# Substitutions in a minibinder against an RloB family protein

The target is an RloB family protein from Longimicrobium.

Target sequence: MARRDARRDSGRALQRRGPTRDPLPYILVVCEGKVTEPQYINGFKIAHGVTTVRLDIHSSSGNPLGLVERAIELRDESVRDARRADDENLAYDQAWCVVDVDEHPRLDEARALAARSRIELAVSNPCFELWLLLHFADQTGHLSCSAAVTALRRHLSGYDKHLRFGDLANGYEDAVRRARALDKNQEKHGAAGGNPSTGVHGLMECIRQNGQSARLER

Starting binder: SEELKKKLKELKEQLEQVEKDYKALKAEFKERIKRVKALAGDSDDDDDDDDPEEQLEKIKAKLKGLKHMAELLEDLLEQIEFAKEEIERVERKL

Predicted starting complex, target first:
């Protein structure tokens, strides 16, 4: 009699029948910055009550290609961990990289790797501070990252990479609208991803919408 | 105003739901701790021919699951505090 097979499967296969019927969405985010991007994303999650999405936020120094490689590594490890623990909640459902354009020669390599590896990119041209600025104002003309920071400081006095999402919250819907308008304008001129543009609205709306969908299903 | 009263009702419902989620997840967290302890402390079953490195990696993966649940509990506590603060702010305006 194969008692070993029955013992091996019995309790562990049933453990996942806890308080939720479906796993909560699990999203990996790998950022270039250690401070600004994580503070924004965590503040957004708390302020919008997104309790039904799990976020794992990592910071990694390096170029955009390195961030995509890191995201792939983390996602693959999460799949192995899910198998080892027999717990599908350990595997990421999506993986995103948040990157700035620094005229880096390897951004095209990062885009190509992300596309074939199903890693999503939130690219800000020139930098993440453009996305923050759009919470307060339109920006349609080309600008440097230092100019974006200067413009942002007119609205966030003393901005030094640290932020509180509460200072930005009233402008979020405007930021999404303005970022989409920038994307549409760049595409119309055959310059997708040109300066200025930012894809951060895609990440943030993904987090918000996944949170809403998961809560309603519960 | 009626707008503030509606917001207050929504915040209280949100707080109640997050508190339920916290209690449920905490109970599951405690049960998983017990199961991981049993796995690690184990009476070796007749199944001693398992690869020790494979068994260690399984325990490590289960510990990562516990860490993840602890992080979710921390997130839920932060959301409880946020909801309580917002309720107080709205109640002062009424």
């Amino acid at each position: 009699m194969a008692r070993r097979d029955a013992r091996r499967d019995s309790g562990r296969a049933l453990q996942r029948r806890g308080p939720t019927r479906d796993p909560l969405p699990y999203i990996l985010v790998v950022c270039e910055g250690k401070v600004t991007e994580p503070q924004y994303i965590n503040g957004f999650k708390i302020a919008h009550g997104v309790t039904t999405v799990r976020l794992d936020i990592h910071s990694s120094s390096g170029n955009p290609l390195g961030l995509v490689e890191r995201a792939i590594e983390l996602r693959d490890e999460s799949v192995r961990d899910a198998r080892r623990a027999d717990d599908e909640n350990l595997a990421y459902d999506q993986a995103w990289c948040v990157v700035d354009v620094d005229e880096h020669p390897r951004l095209d390599e990062a885009r190509a790797l992300a596309a074939r590896s199903r890693i999503e990119l939130a690219v800000s041209n020139p930098c993440f501070e453009l996305w923050l600025l759009l919470h307060f104002a339109d920006q349609t003309g080309h600008l440097s990252c230092s100019a974006a920071v200067t413009a942002l400081r007119r609205h966030l006095s003393g901005y030094d990479k640290h932020l509180r999402f509460g200072d930005l919250a009233n402008g979020y819907e405007d930021a999404v609208r303005r970022a989409r308008a920038l994307d549409k304008n760049q595409e119309k001129h055959g310059a997708a991803g040109g300066n200025p543009s930012t894809g951060v609205h895609g990440l943030m709306e993904c987090i918000r919408q996944n949170g809403q969908s998961a809560r309603l299903e519960r | 105003s009626e707008e503030l009263k509606k917001k207050l009702k929504e915040l209280k419902e949100q707080l109640e739901q997050v508190e339920k989620d916290y209690k449920a997840l905490k109970a599951e967290f405690k049960e998983r701790i017990k199961r991981v302890k049993a796995l690690a402390g184990d009476s070796d079953d007749d199944d001693d021919d398992d690869d020790p490195e494979e068994q260690l990696e399984k325990i490590k993966a289960k510990l990562k699951g516990l860490k993840h649940m602890a992080e979710l509990l921390e997130d839920l506590l932060e959301q409880i505090e946020f909801a309580k603060e917002e309720i107080e702010r709205v109640e002062r305006k009424l």

All structures and binding effects here are computed rather than measured, and may be mistaken.

## Trial 1: leucine at 57, arginine at 58

The binder's second helix receives leucine in place of Glu57, which grazes target Arg84, and arginine in place of Lys58, which lies near the like-charged target Arg12. Predicted binding is essentially unchanged. Leu57 packs against Arg84 and Arg58 forms a salt bridge with target Asp9, to no net benefit. The starting design remains the parent, on which the next trial builds.

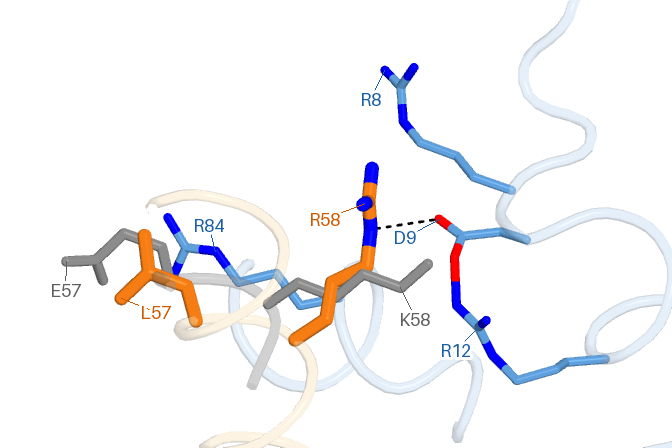
Leu57 and Arg58 with target Asp9, Arg12 and Arg84; close-ups show old side chains in gray, new ones in orange and target residues in blue. The close-ups each come from a single predicted structure, whose polar contacts are dashed; the text counts only contacts that most of the models share.

## Trial 2: isoleucine at 25, lysine at 68

This trial puts isoleucine in place of Leu25, a first-helix residue with no lasting target contact, and lysine in place of His68, which rests on target Tyr26 from the second helix. Predicted affinity increases, and both substitutions enter the parent. Ile25 makes no lasting contact either, while Lys68 forms a salt bridge with Asp56 on a target strand. That charge pairing is the likelier cause, though neither substitution is tested alone.

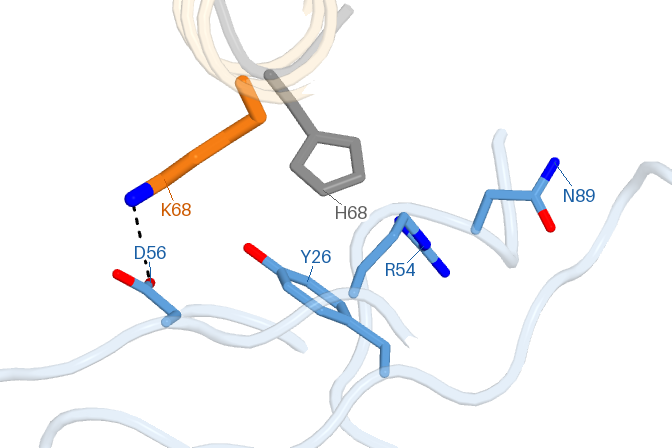
Lysine in place of His68, with target Tyr26, Arg54 and Asp56.

## Trial 3: arginine at 64, phenylalanine at 68

Binder Lys64 forms salt bridges with target Glu77 and Asp81, as Lys68 does with Asp56. With arginine in place of Lys64 and phenylalanine in place of Lys68, predicted binding is greatly reduced, and the parent is kept. No reliable binding arrangement emerges, so new contacts cannot be assigned. Phenylalanine cannot pair with a carboxylate, and arginine keeps the charge but alters its geometry; either could contribute.

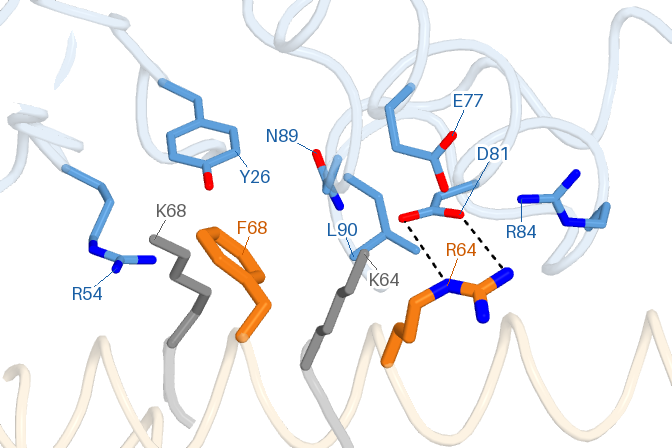
Arg64 and Phe68 with target Tyr26, Arg54, Glu77 and Asp81.

## Trial 4: aspartate at 17, leucine at 61

The binder takes aspartate in place of Gln17, which has no stable target contact, and leucine in place of Ala61, which sits against target Asp81 and Ala85. The calculation disfavors the pair, which is dropped. Again the binder's placement is uncertain. Leucine may be too large to lie against the target helix, but the added negative charge cannot be ruled out.

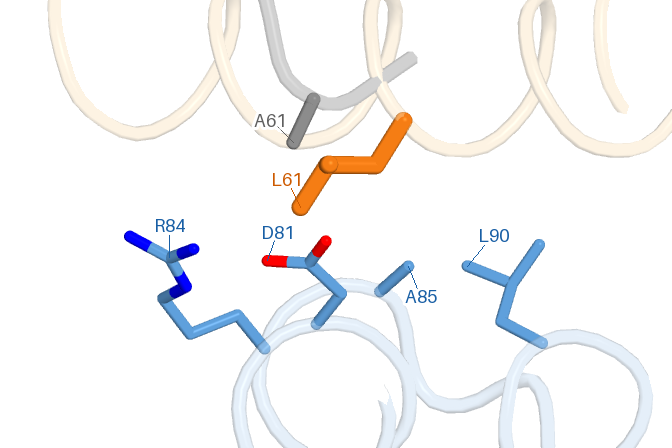
Leucine in place of Ala61, with target Asp81, Arg84 and Ala85.

## Trial 5: methionine at 79

Gln79, on the binder's second helix, touches target Ile46 and Gly49 and hydrogen-bonds to the backbone of Val50. With methionine in place of Gln79, predicted affinity increases sharply, and this design becomes the parent. Met79 lies against target Lys45, Ile46, Gly49 and Val50, where a helix ends in a loop. A flexible, nonpolar chain probably fits this contour well enough to outweigh the lost hydrogen bond.

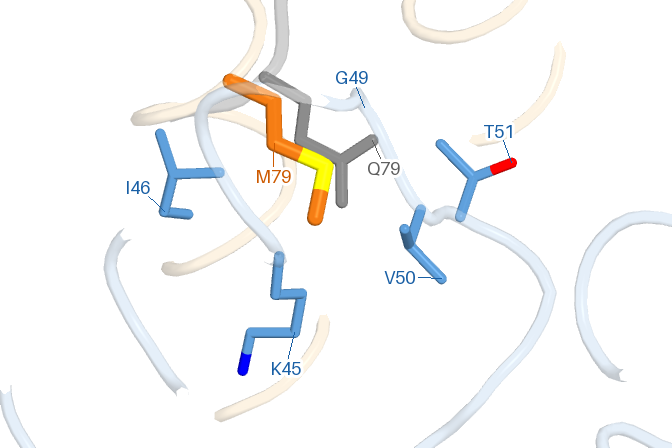
Methionine in place of Gln79, with target Lys45, Ile46, Gly49 and Val50.

## Trial 6: histidine at 32, tryptophan at 65

Next come histidine in place of Arg32, which forms a salt bridge with target Asp87, and tryptophan in place of Gly65, which only brushes target Leu90. The result is expected to be a weaker binder and is set aside. His32 scarcely reaches Asp87, while Trp65 packs against target Tyr26, Arg54 and Leu90. The binder shifts: its Lys62 pairs with Asp87, and its Ala61 leaves target Ala85. The large ring may force this movement, although the two substitutions are not separated.

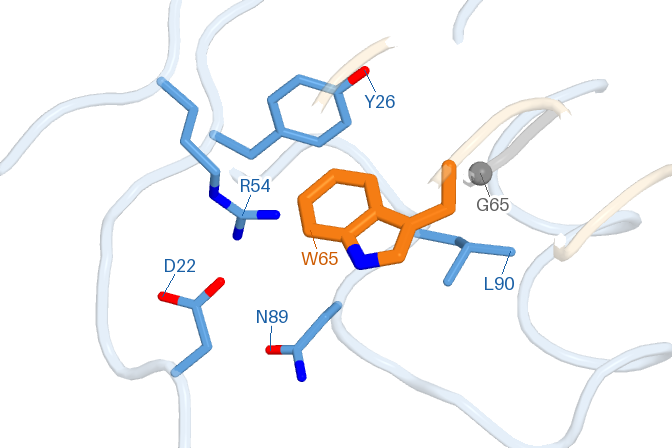
Tryptophan in place of Gly65, with target Tyr26, Arg54 and Leu90.

## Trial 7: tyrosine at 17

Here the only substitution is tyrosine in place of Gln17, a first-helix residue without a persistent target contact. The predicted effect is neutral, so the parent stays. Tyr17 hydrogen-bonds to the backbone of target His48 and Gly49 and packs against Thr51 and Arg215. Binder Asp21 also gains a salt bridge with target Arg218. The contacts do not explain why these additions bring no advantage.

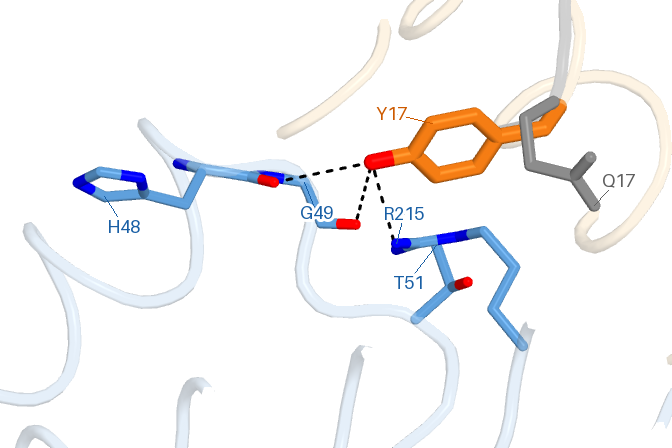
Tyrosine in place of Gln17, with target His48, Gly49, Thr51 and Arg215.

## Trial 8: phenylalanine at 79

This trial tests phenylalanine in place of Met79, which nestles against target Lys45, Ile46, Gly49 and Val50. Predicted affinity decreases steeply, and methionine is retained. Phe79 touches only target Gly49 and Thr51. The binder moves, bringing its Ala61 against target Arg84, while its Gln14 loses target Ala47 and Gly49 and its Asp21 loses Thr51. Being nonpolar seems insufficient here: a rigid ring probably cannot follow the surface as methionine does.

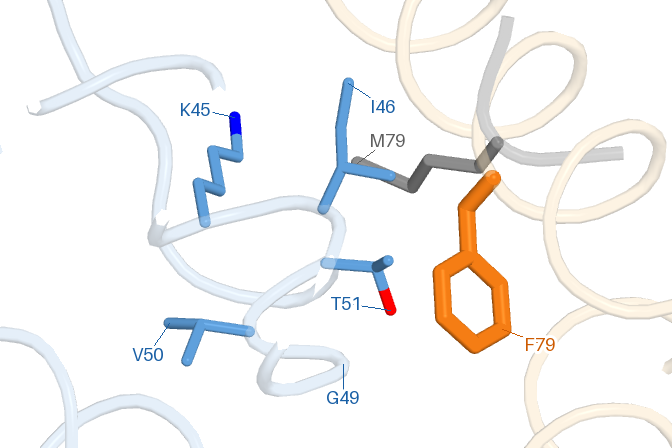
Phenylalanine in place of Met79, with target Lys45, Ile46, Gly49, Val50 and Thr51.

## Trial 9: aspartate at 65

Binder Gly65 lies at the edge of contact with target Leu90. Aspartate in place of Gly65 has a negative predicted effect and is not kept. Asp65 pairs with target Arg54 and packs on Leu90, but sits near the like-charged Asp87. The binder shifts, its Arg32 leaves Asp87 and approaches Arg54, and its Lys62 takes over the Asp87 salt bridge. As with tryptophan, binder Ala61 loses target Ala85, suggesting that position 65 has little room for a side chain.

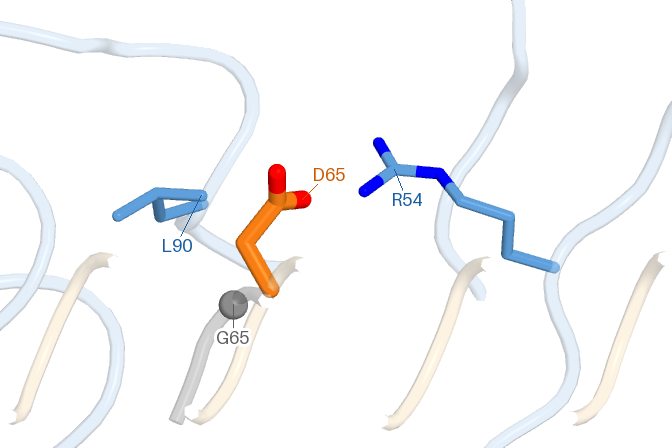
Aspartate in place of Gly65, with target Arg54 and Leu90.

## Trial 10: asparagine at 14

On the binder's first helix, Gln14 hydrogen-bonds to the backbone of target Ala47 and rests on Gly49. With asparagine in place of Gln14, predicted binding is reduced, so glutamine stays. Asn14 loses both interactions and merely grazes target Arg215; a new salt bridge between binder Asp21 and target Arg218 does not compensate. The same amide on a chain one carbon shorter apparently cannot reach the backbone.

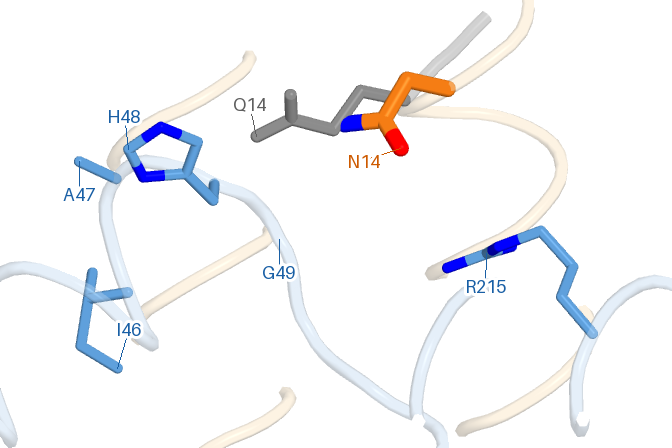
Asparagine in place of Gln14, with target Ala47, Gly49 and Arg215.

## Trial 11: lysine at 78

Lysine in place of Glu78 reverses the charge of a second-helix residue that leans on target Ile46. Predicted affinity stays about level, and the parent is unchanged. Although the binder shifts, Lys78 also packs on Ile46. The contact probably uses the hydrocarbon portion of either side chain, leaving the charge unimportant.

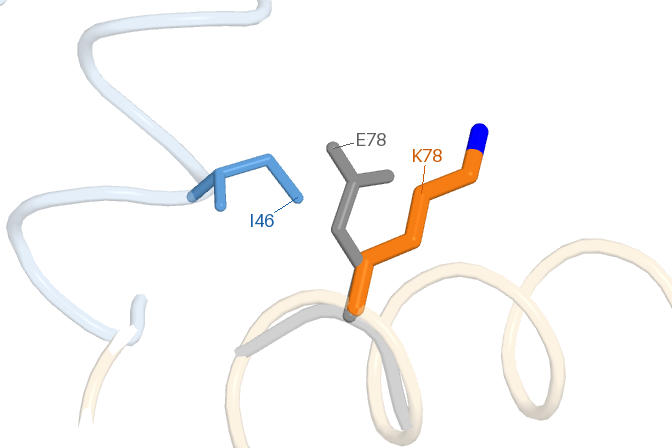
Lysine in place of Glu78, with target Ile46.

## Trial 12: histidine at 72, tyrosine at 82

The second helix receives histidine in place of Leu72, which packs against target Arg54, and tyrosine in place of Phe82, which covers target Ile46 and Ala47. The calculation favors this design, and it becomes the parent. His72 keeps the Arg54 contact and adds hydrogen bonds to target Lys45 and the Thr51 backbone, while Tyr82 packs as phenylalanine did. Binder Asp75 now also touches Ile46, and Met79 reaches Thr51. Histidine's ability to both pack and hydrogen-bond is a plausible reason, but tyrosine may share the credit.

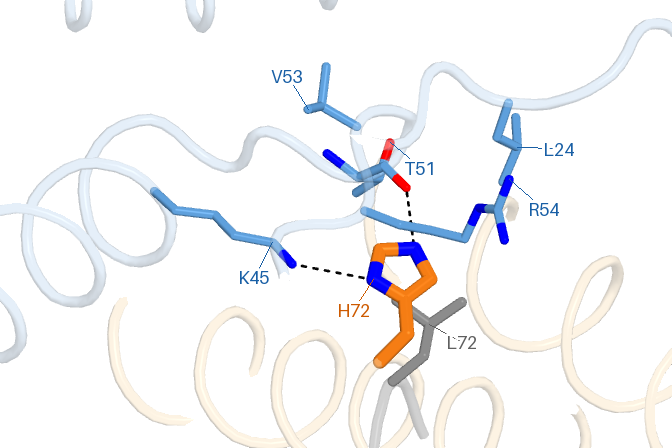
Histidine in place of Leu72, with target Lys45, Thr51 and Arg54.

## Trial 13: serine at 32 and 62

Binder Arg32 pairs with target Asp87, and binder Lys62 packs on target Ala85 and hydrogen-bonds to its backbone. With serine in place of both Arg32 and Lys62, predicted binding is about the same, and the parent stands. Ser32 has no regular contact and Ser62 hardly meets Ala85. The original interactions thus seem dispensable, which also points toward tryptophan as the problem in trial 6.

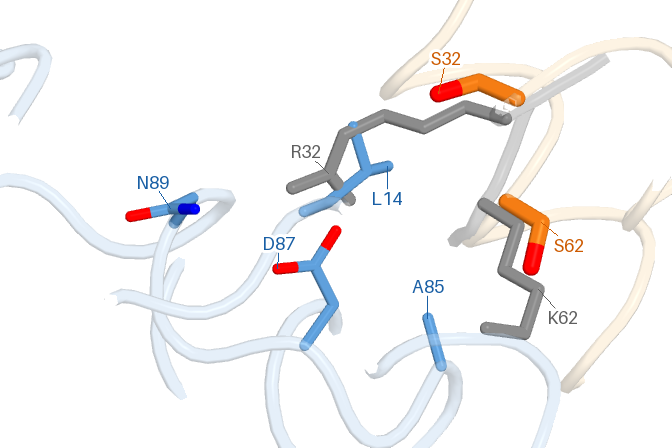
Ser32 and Ser62 with target Ala85 and Asp87.

## Trial 14: serine at 57, tyrosine at 72

This trial combines serine in place of Glu57, which skims target Arg84, with tyrosine in place of His72, which engages target Lys45, Thr51 and Arg54. Predicted affinity decreases, and neither is carried forward. Ser57 hydrogen-bonds to Arg84, but Tyr72 retains only the Arg54 packing. The binder shifts, separating its Asp75 from target Ile46 and its Met79 from Thr51. The larger ring and missing hydrogen bonds at 72 are the likelier cause, though serine's part is unresolved.

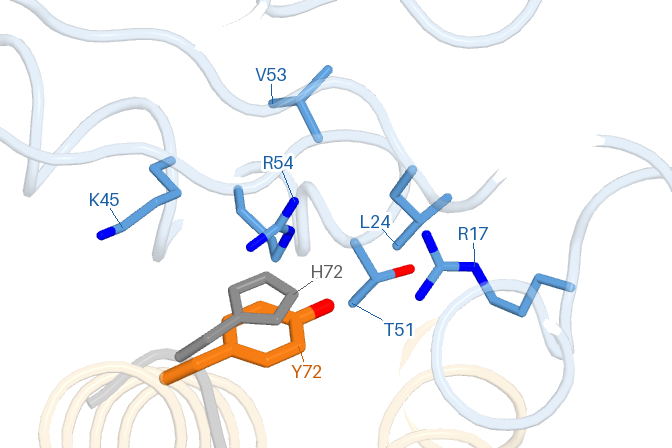
Tyrosine in place of His72, with target Lys45, Thr51 and Arg54.

## Trial 15: lysine at 17, proline at 57

In the current parent, Gln17 lightly touches target Arg215, as Glu57 does Arg84. Lysine in place of Gln17 and proline in place of Glu57 leave predicted binding roughly unchanged and are not adopted. Lys17 hydrogen-bonds to target Thr51, while Pro57 stays on the fringe of Arg84. Both positions appear peripheral, which may explain why even proline, usually disruptive in helices, is tolerated.

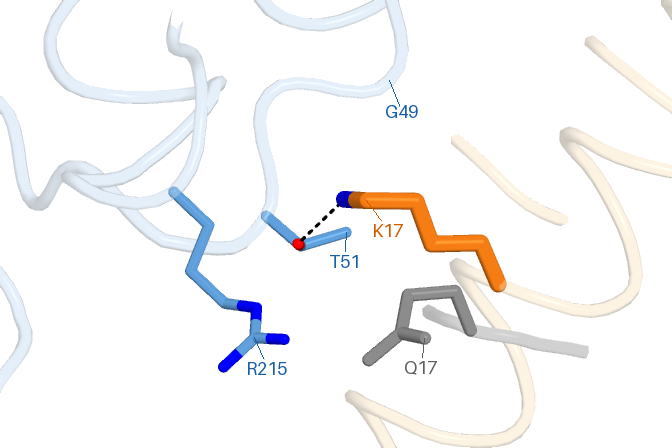
Lysine in place of Gln17, with target Gly49, Thr51 and Arg215.

## Trial 16: glutamate at 75, leucine at 78

The binder takes glutamate in place of Asp75, which packs on target Lys45 and Ile46 and forms a salt bridge with the lysine, and leucine in place of Glu78, which touches Ile46. The calculation shows no clear preference, so the parent remains. Glu75 keeps the salt bridge but leaves Ile46, which Leu78 still contacts. Binder His72 loses its hydrogen bond to Lys45, suggesting that this bond is not essential in itself.

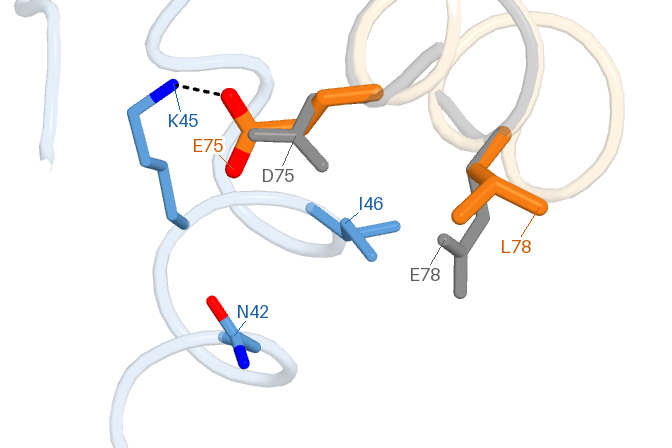
Glu75 and Leu78 with target Asn42, Lys45 and Ile46.

## Trial 17: asparagine at 75, glutamate at 79

Binder Asp75 pairs with target Lys45, and binder Met79 spans target Lys45, Ile46 and Gly49 through Thr51. With asparagine in place of Asp75 and glutamate in place of Met79, the design is expected to be a weaker binder and is discarded. Asn75 touches Lys45 and Thr51 without a salt bridge. Glu79 pairs with target Arg215 and hydrogen-bonds to Thr51, but leaves Lys45, Ile46 and Val50. First-helix contacts with target Ala47 and Thr51 are also lost. The new polar interactions probably cannot replace the lost packing and charge pair, though the blame cannot be divided.

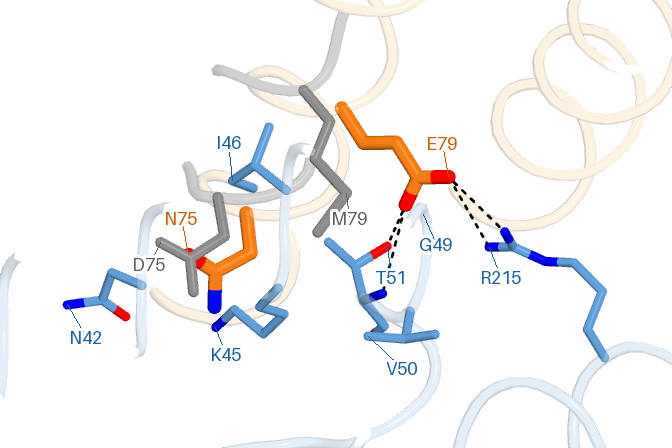
Asn75 and Glu79 with target Lys45, Ile46, Thr51 and Arg215.

## The final design

The best design comes from trial 12 and carries Ile25, Lys68, His72, Met79 and Tyr82. Its interface is modelled with confidence, and its predicted binding is greatly improved over the start.

Final sequence: SEELKKKLKELKEQLEQVEKDYKAIKAEFKERIKRVKALAGDSDDDDDDDDPEEQLEKIKAKLKGLKKMAEHLEDLLEMIEYAKEEIERVERKL

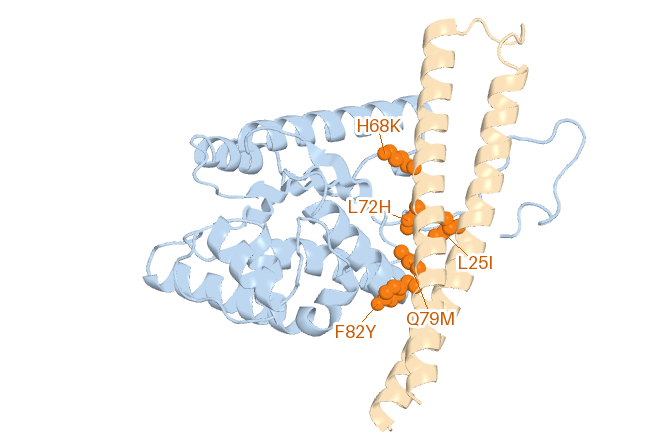
The final complex, with the target in pale blue, the binder in pale orange and side chains that differ from the start as orange spheres.

## What this target wants from a binder

The predictions favor a second helix that fits closely around target Lys45 to Thr51. The clearest preference is flexible, nonpolar methionine at binder position 79; phenylalanine is strongly disfavored there. On the first helix, glutamine at 14 supplies the length to reach the target's Ala47 backbone.

Evidence from paired substitutions supports histidine at 72 for packing and hydrogen bonding, an acidic residue at 75 facing target Lys45, and lysines at 64 and 68 facing target Glu77, Asp81 and Asp56. An aromatic ring at 82 covers target Ile46 and Ala47 throughout, though no other kind of residue is tested there.

The calculations favor keeping binder Gly65, and probably Ala61, small. Binder positions 17, 32, 57, 58, 62 and 78 tolerate at least some change without predicted gain. Above all, avoid bulk or charge that displaces the binder, because the new contacts seldom make up for those lost.